# Shaping a minibinder against a DnaJ J domain

The binder covered a largely helical surface of the J domain of the chaperone DnaJ from Jannaschia sp., where positively charged side chains lay beside an aromatic patch and an adjoining loop.

Target sequence: DYYEVLGVSKGASADEIKKGFRTKAKELHPDRNADNPEAESQFKEANEAYDVLKDADKKAAYDRFG

Starting minibinder, 88 residues: SNVARLSRIIKSLDRELNRLIKASEEDKSGVEEKIKAVDRLLKKIDYYFEEIERLIPDEMVEEKSKLISDLLDVAAAAYILFFSLKAQ

Predicted complex (target, then binder):
């Protein structure tokens, strides 16, 4: 669930989605994750969620079919 | 204006990132120095997220949102490069 990945609600605004992605990126920052082998995959997952949810057309498709 | 100045700074960070990407593709040596350079860039990016919040009023909704979006795009690409370098 892309909304869950970004830590935002399904009703989140575009600004809330951006803030959610920034927060997730900061949590996964290399300085805070030197001993976290999952950080790269977690970042890729967050980036995928952001790519879909930041685009109105992709978000609408995701909300309908995902 | 603060919006114009921050926009130019974000473009400068984007150019710095693109130089690091190109250097990484052209020369596979010096990986640790490249990791340090991307780390410094990520710290600059975090600093300018704070500057956008400090200098751009919430009432300037569209301008602030665009600055944040543009800086987020640079940040995402920088993280991708960072993890790629770490995998080497």

Initially, the binder's second helix met target Arg22 and the target loop residues Pro30 and Asp31, while its third helix crossed target Lys18, Phe21 and Phe43. Each trial altered the best design so far, called the incumbent. All structures and binding effects were computed and would need confirming by experiment. Residues below belong to the binder unless marked as the target's.

## Trial 1. Asp39Leu

With Asp39Leu, the binder was predicted to bind much more tightly. In the second helix, Asp39 had held its negative charge near target Asp31. Leucine only grazed target Pro30 and Asp31, so relief of repulsion probably mattered more than packing. Elsewhere, Asp46 gained a hydrogen bond to target His29, and Glu53 replaced Glu50 in a salt bridge with target Arg22. This variant became the incumbent.

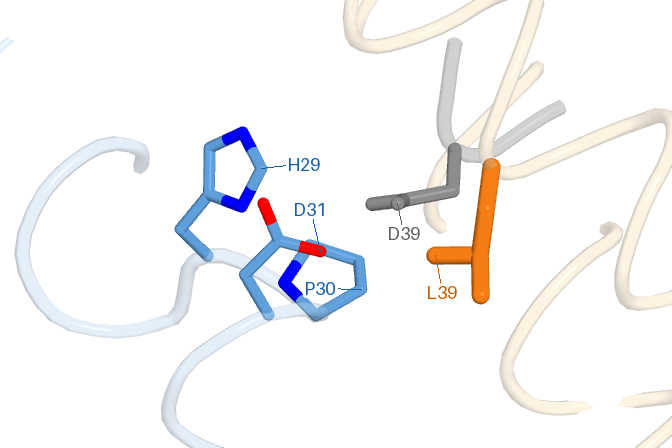
Asp39Leu beside target His29, Pro30 and Asp31, with the old side chain gray, the new one orange and target residues blue. Throughout, dashed lines are the polar contacts of just the one model drawn; the text goes by what most predictions agree on, which may be fewer bonds.

## Trial 2. Leu39Asp and Ile68Val

Carrying Leu39Asp and Ile68Val, the binder was expected to bind far worse than the incumbent. The like charge returned beside target Asp31, and the shorter Val68, in the third helix, kept contact with target Lys18 but lost target Arg22. Either change could have contributed, and neither was kept.

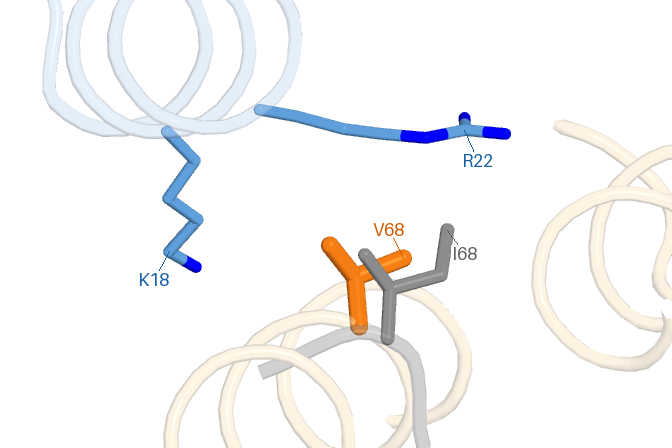
Ile68Val with target Lys18 and Arg22.

## Trial 3. Ala76Asn

Modelling of Ala76Asn indicated greatly impaired binding. This third-helix position still rested against target Phe21 and gained a hydrogen bond to target Asn47. However, both it and Ile80 lost contact with target Phe43, and Ser69 lost its hydrogen bond to target Lys18. The larger, polar side chain seemed to fit poorly in this pose, and the incumbent stayed.

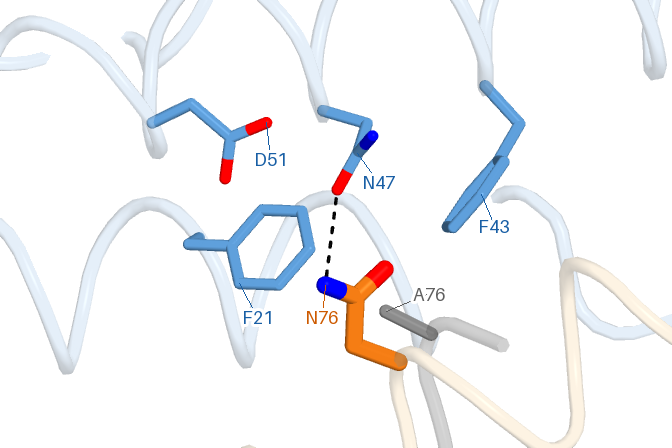
Ala76Asn among target Phe21, Phe43, Asn47 and Asp51.

## Trial 4. Asp46Glu and Glu51Gln

Asp46Glu and Glu51Gln, both in the second helix, together favored binding in the prediction. Glutamate reaches one carbon farther than aspartate, and position 46 traded its hydrogen bond with target His29 for a salt bridge with target Arg22, which Glu53 gave up. Position 51 had no lasting target contact before or after. The new bridge was a plausible cause, although the changes were never separated. Both were carried forward.

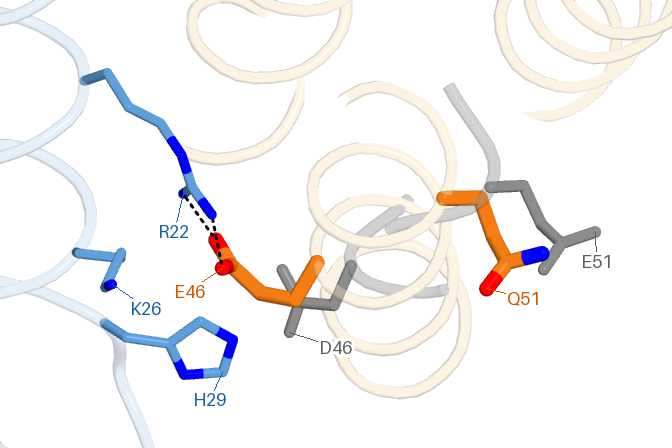
Asp46Glu and Glu51Gln with target Arg22, Lys26 and His29.

## Trial 5. Ala76Asn

The Ala76Asn variant of the new incumbent was predicted to bind much less tightly. Asn76 again formed a hydrogen bond with target Asn47, while Glu46 lost its salt bridge with target Arg22. The added bond apparently did not repay the disturbance, and the change was dropped.

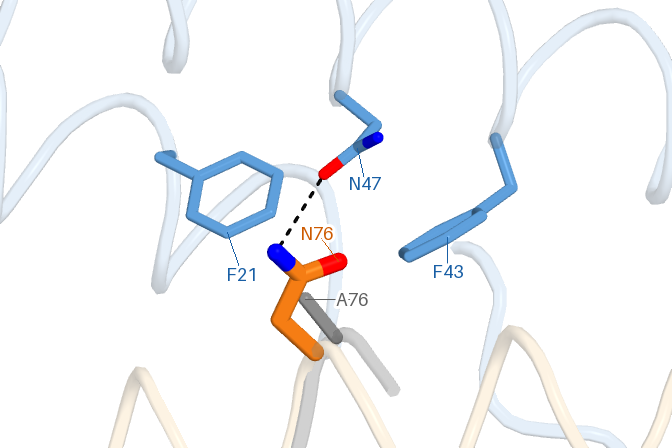
Ala76Asn with target Phe21, Phe43 and Asn47.

## Trial 6. Gly30His

Computed binding after Gly30His was on par with that of the incumbent. Neither residue at this loop position engaged the target consistently, which probably explained the indifference. Glycine stayed.

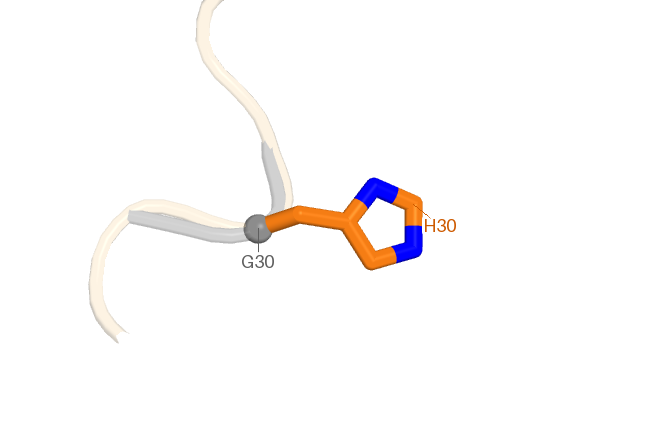
Gly30His, with no target residue near enough to draw.

## Trial 7. Leu39Asp and Ala76Asn

With Leu39Asp and Ala76Asn together, the binder was predicted to bind more tightly, and its pose shifted. Asn76 now formed hydrogen bonds with target Tyr50 and the backbone of target Lys18, while lying against target Phe21. Position 39 exchanged packing against target Pro30 for a hydrogen bond to target His29, despite the nearby charge of target Asp31. Glu46 added a salt bridge with target Lys26, and Ser69 a hydrogen bond to target Asp15.

Only Asp39 distinguished this variant from that of trial 5, so it helped when Asn76 was present. The shift presumably gave both polar side chains suitable partners. The pair entered the incumbent.

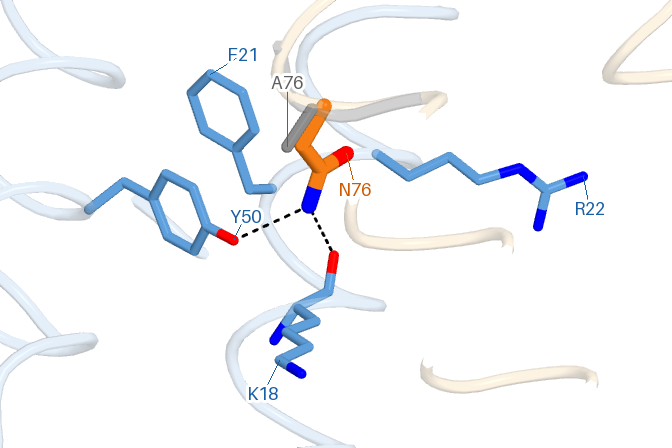
Ala76Asn with target Lys18, Phe21, Arg22 and Tyr50, the old binder laid onto the new pose.

## Trial 8. Leu42His and Ala87His

Carrying Leu42His and Ala87His, the binder was expected to bind far worse. Leu42, in the second helix, had brushed target His29, and Ala87, at the end of the third, had rested against target Glu40. The variant could not be placed reliably, so contacts could not show which histidine was responsible. Both were discarded.

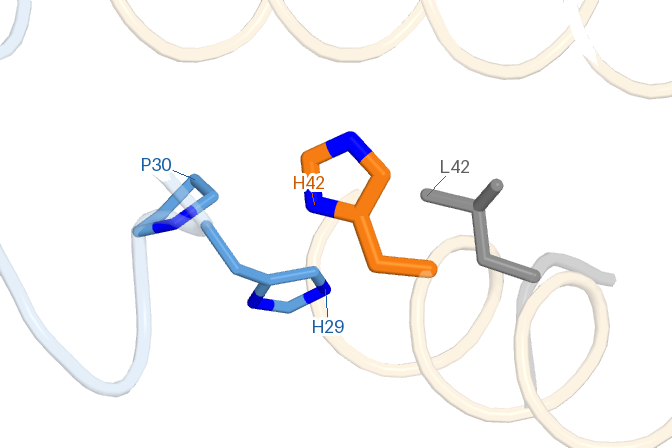
Leu42His near target His29 and Pro30.

## Trial 9. Ser65Lys and Lys86Tyr

Modelling of Ser65Lys and Lys86Tyr, both in the third helix, indicated essentially unaltered binding. Position 65 remained in marginal contact with target Asp15. Tyr86 lay more fully against target Pro30 than lysine had, but Ile80 lost target Phe43, perhaps offsetting that gain. The incumbent stood.

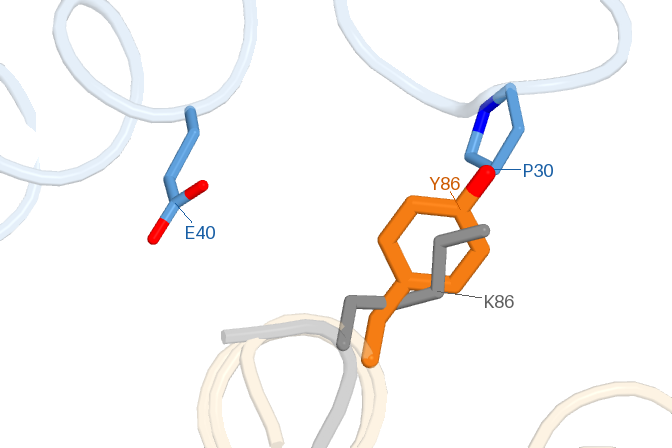
Lys86Tyr with target Pro30 and Glu40.

## Trial 10. Leu72Ser and Ala87Ile

Leu72Ser and Ala87Ile, within the third helix, disfavored binding in the prediction. Leu72 had spanned target Lys18, Lys19 and Arg22, whose long side chains offer nonpolar surface, whereas serine reached only the first. Ile87 kept target Glu40 and added target Lys44. Lost leucine packing was a likely cause, though not an isolated one, and neither change was retained.

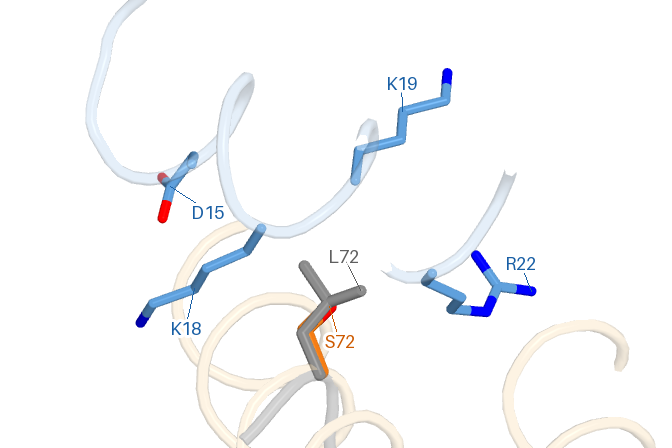
Leu72Ser with target Asp15, Lys18, Lys19 and Arg22.

## Trial 11. Leu17Ile and Phe82Tyr

The variant with Leu17Ile and Phe82Tyr was predicted to bind much less tightly and was set aside. Leu17, in the first helix, had made no persistent target contact, while Phe82 had covered target His29 and Pro30. An added hydroxyl may have suited that loop poorly, but no dependable pose emerged, and an effect of Ile17 remained possible.

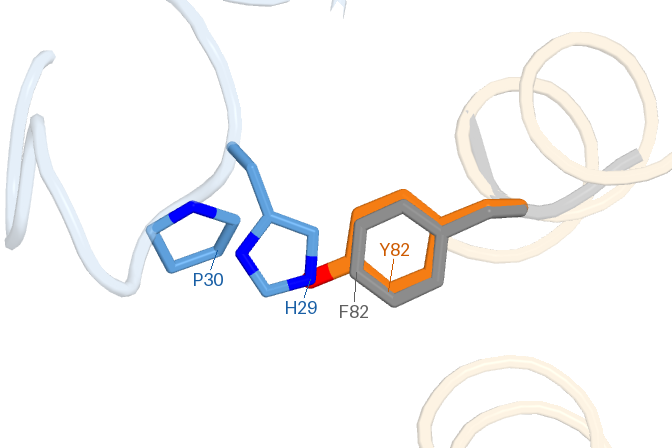
Phe82Tyr with target His29 and Pro30, the variant laid onto the earlier pose.

## Trial 12. Asp73Asn

Computed binding after Asp73Asn was far worse than that of the incumbent. Asp73, in the third helix, had formed a salt bridge with target Lys18. Asparagine is similar in size but neutral, which suggested that the charge mattered, although the variant's placement was uncertain. Aspartate stayed.

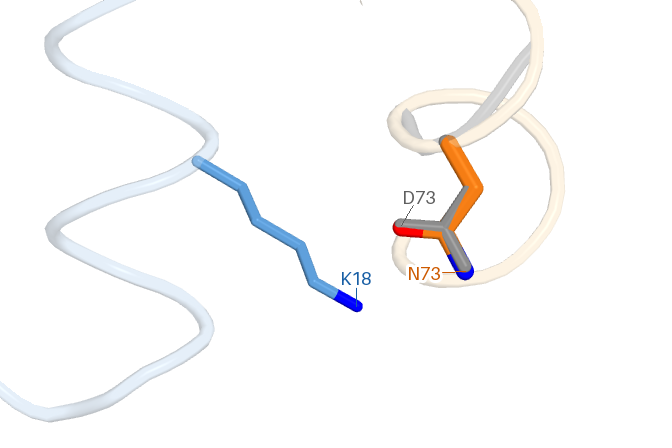
Asp73Asn with target Lys18, the variant superimposed on the earlier pose.

## Trial 13. Phe82Val

With Phe82Val, the binder was predicted to bind much more loosely, and its pose was unresolved. A short, branched valine probably could not replace the ring against target His29 and Pro30, and valine also suits helices less well. Phenylalanine was retained.

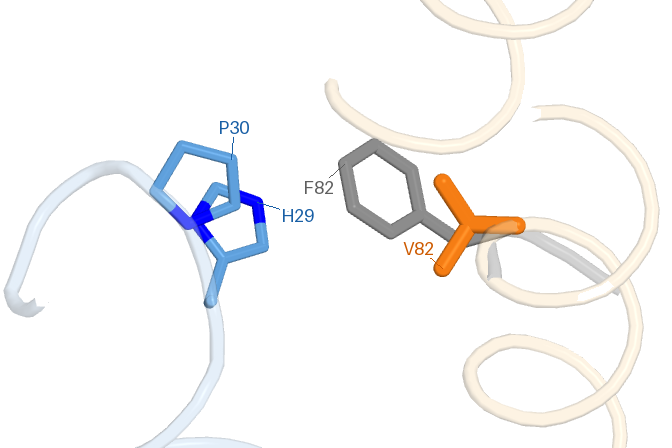
Phe82Val with target His29 and Pro30, the variant laid onto the earlier pose.

## Trial 14. Ala87Lys

Carrying Ala87Lys, the binder was expected to bind far worse. Ala87 had touched target Glu40, so a positive charge might have seemed attractive, yet no trustworthy pose resulted. The contacts did not explain this loss, and alanine stayed.

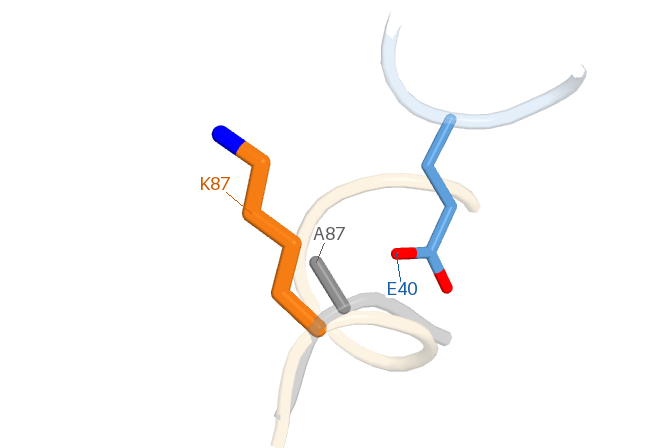
Ala87Lys with target Glu40, the variant superimposed on the earlier pose.

## Trial 15. Asn18Gln

Modelling of Asn18Gln indicated roughly unchanged binding. Neither amide at this first-helix position made lasting contact with the target, so the extra length presumably had little to act on. The change was not adopted.

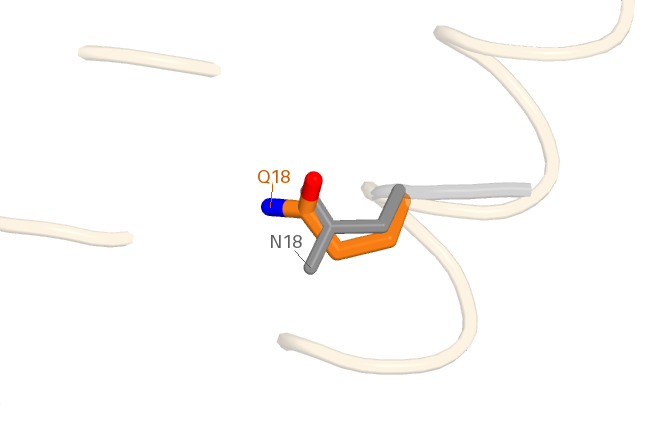
Asn18Gln, with no target residue close enough to show.

## Trial 16. Phe49Tyr

Phe49Tyr, on the binding face of the second helix, strongly disfavored predicted binding. Phe49 had lain against target Arg22. A hydroxyl might have crowded that site or lacked a partner, but without a reliable pose this remained conjecture. The incumbent was kept.

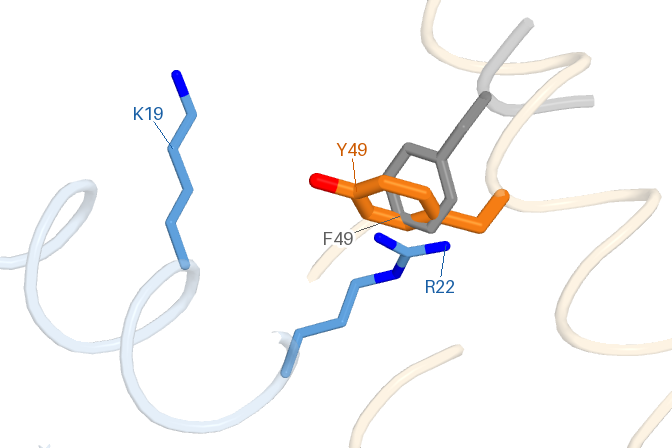
Phe49Tyr beside target Lys19 and Arg22.

## Trial 17. Tyr79Lys

The Tyr79Lys variant was predicted to bind much less tightly and was rejected. In the third helix, Tyr79 had pressed against target Ala25 and Lys26. The variant's placement was unclear, but lysine removed a broad ring and may have been repelled by target Lys26.

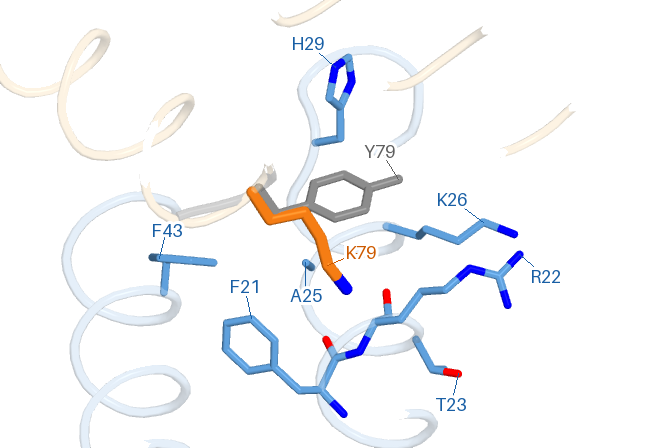
Tyr79Lys with target Phe21, Ala25, Lys26, His29 and their neighbors, the variant laid onto the earlier pose.

## The resulting design

The best design came from trial 7 and was predicted to bind far better than the start, with a confidently modelled interface. It carried Asp46Glu, Glu51Gln and Ala76Asn, position 39 having returned to aspartate.

Final sequence: SNVARLSRIIKSLDRELNRLIKASEEDKSGVEEKIKAVDRLLKKIEYYFEQIERLIPDEMVEEKSKLISDLLDVANAAYILFFSLKAQ

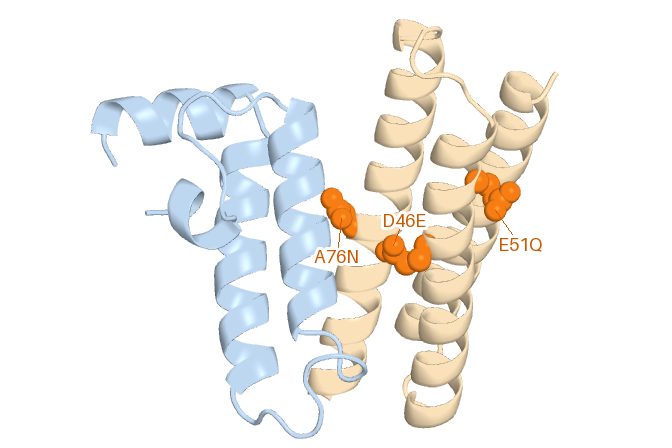
The final complex, with the target pale blue, the binder pale orange and the side chains that differ from the start as orange spheres.

## What the target wanted

The predictions favored acidic side chains facing the target's basic helix: Glu46 against target Arg22 and Lys26, and Asp73 against target Lys18. Nonpolar Phe49 and Leu72 packed along the same stretch. Aromatic Tyr79 and Phe82 covered the end of that helix and the loop, while Ile80 and Phe83, never varied, met target Phe43.

Positions 39 and 76 were best judged together. Leucine at 39 was favored alongside Ala76, whereas Asn76 was favored only with Asp39, in a shifted pose where both formed hydrogen bonds.

The predictions argued against neutralizing Asp73, adding a hydroxyl to Phe49, shrinking Phe82 to valine, or placing lysine at 79 or 87. Shortening Leu72 was also suspect, although it was tried only in a pair. Changes at 18 and 30, away from the interface, offered no predicted gain.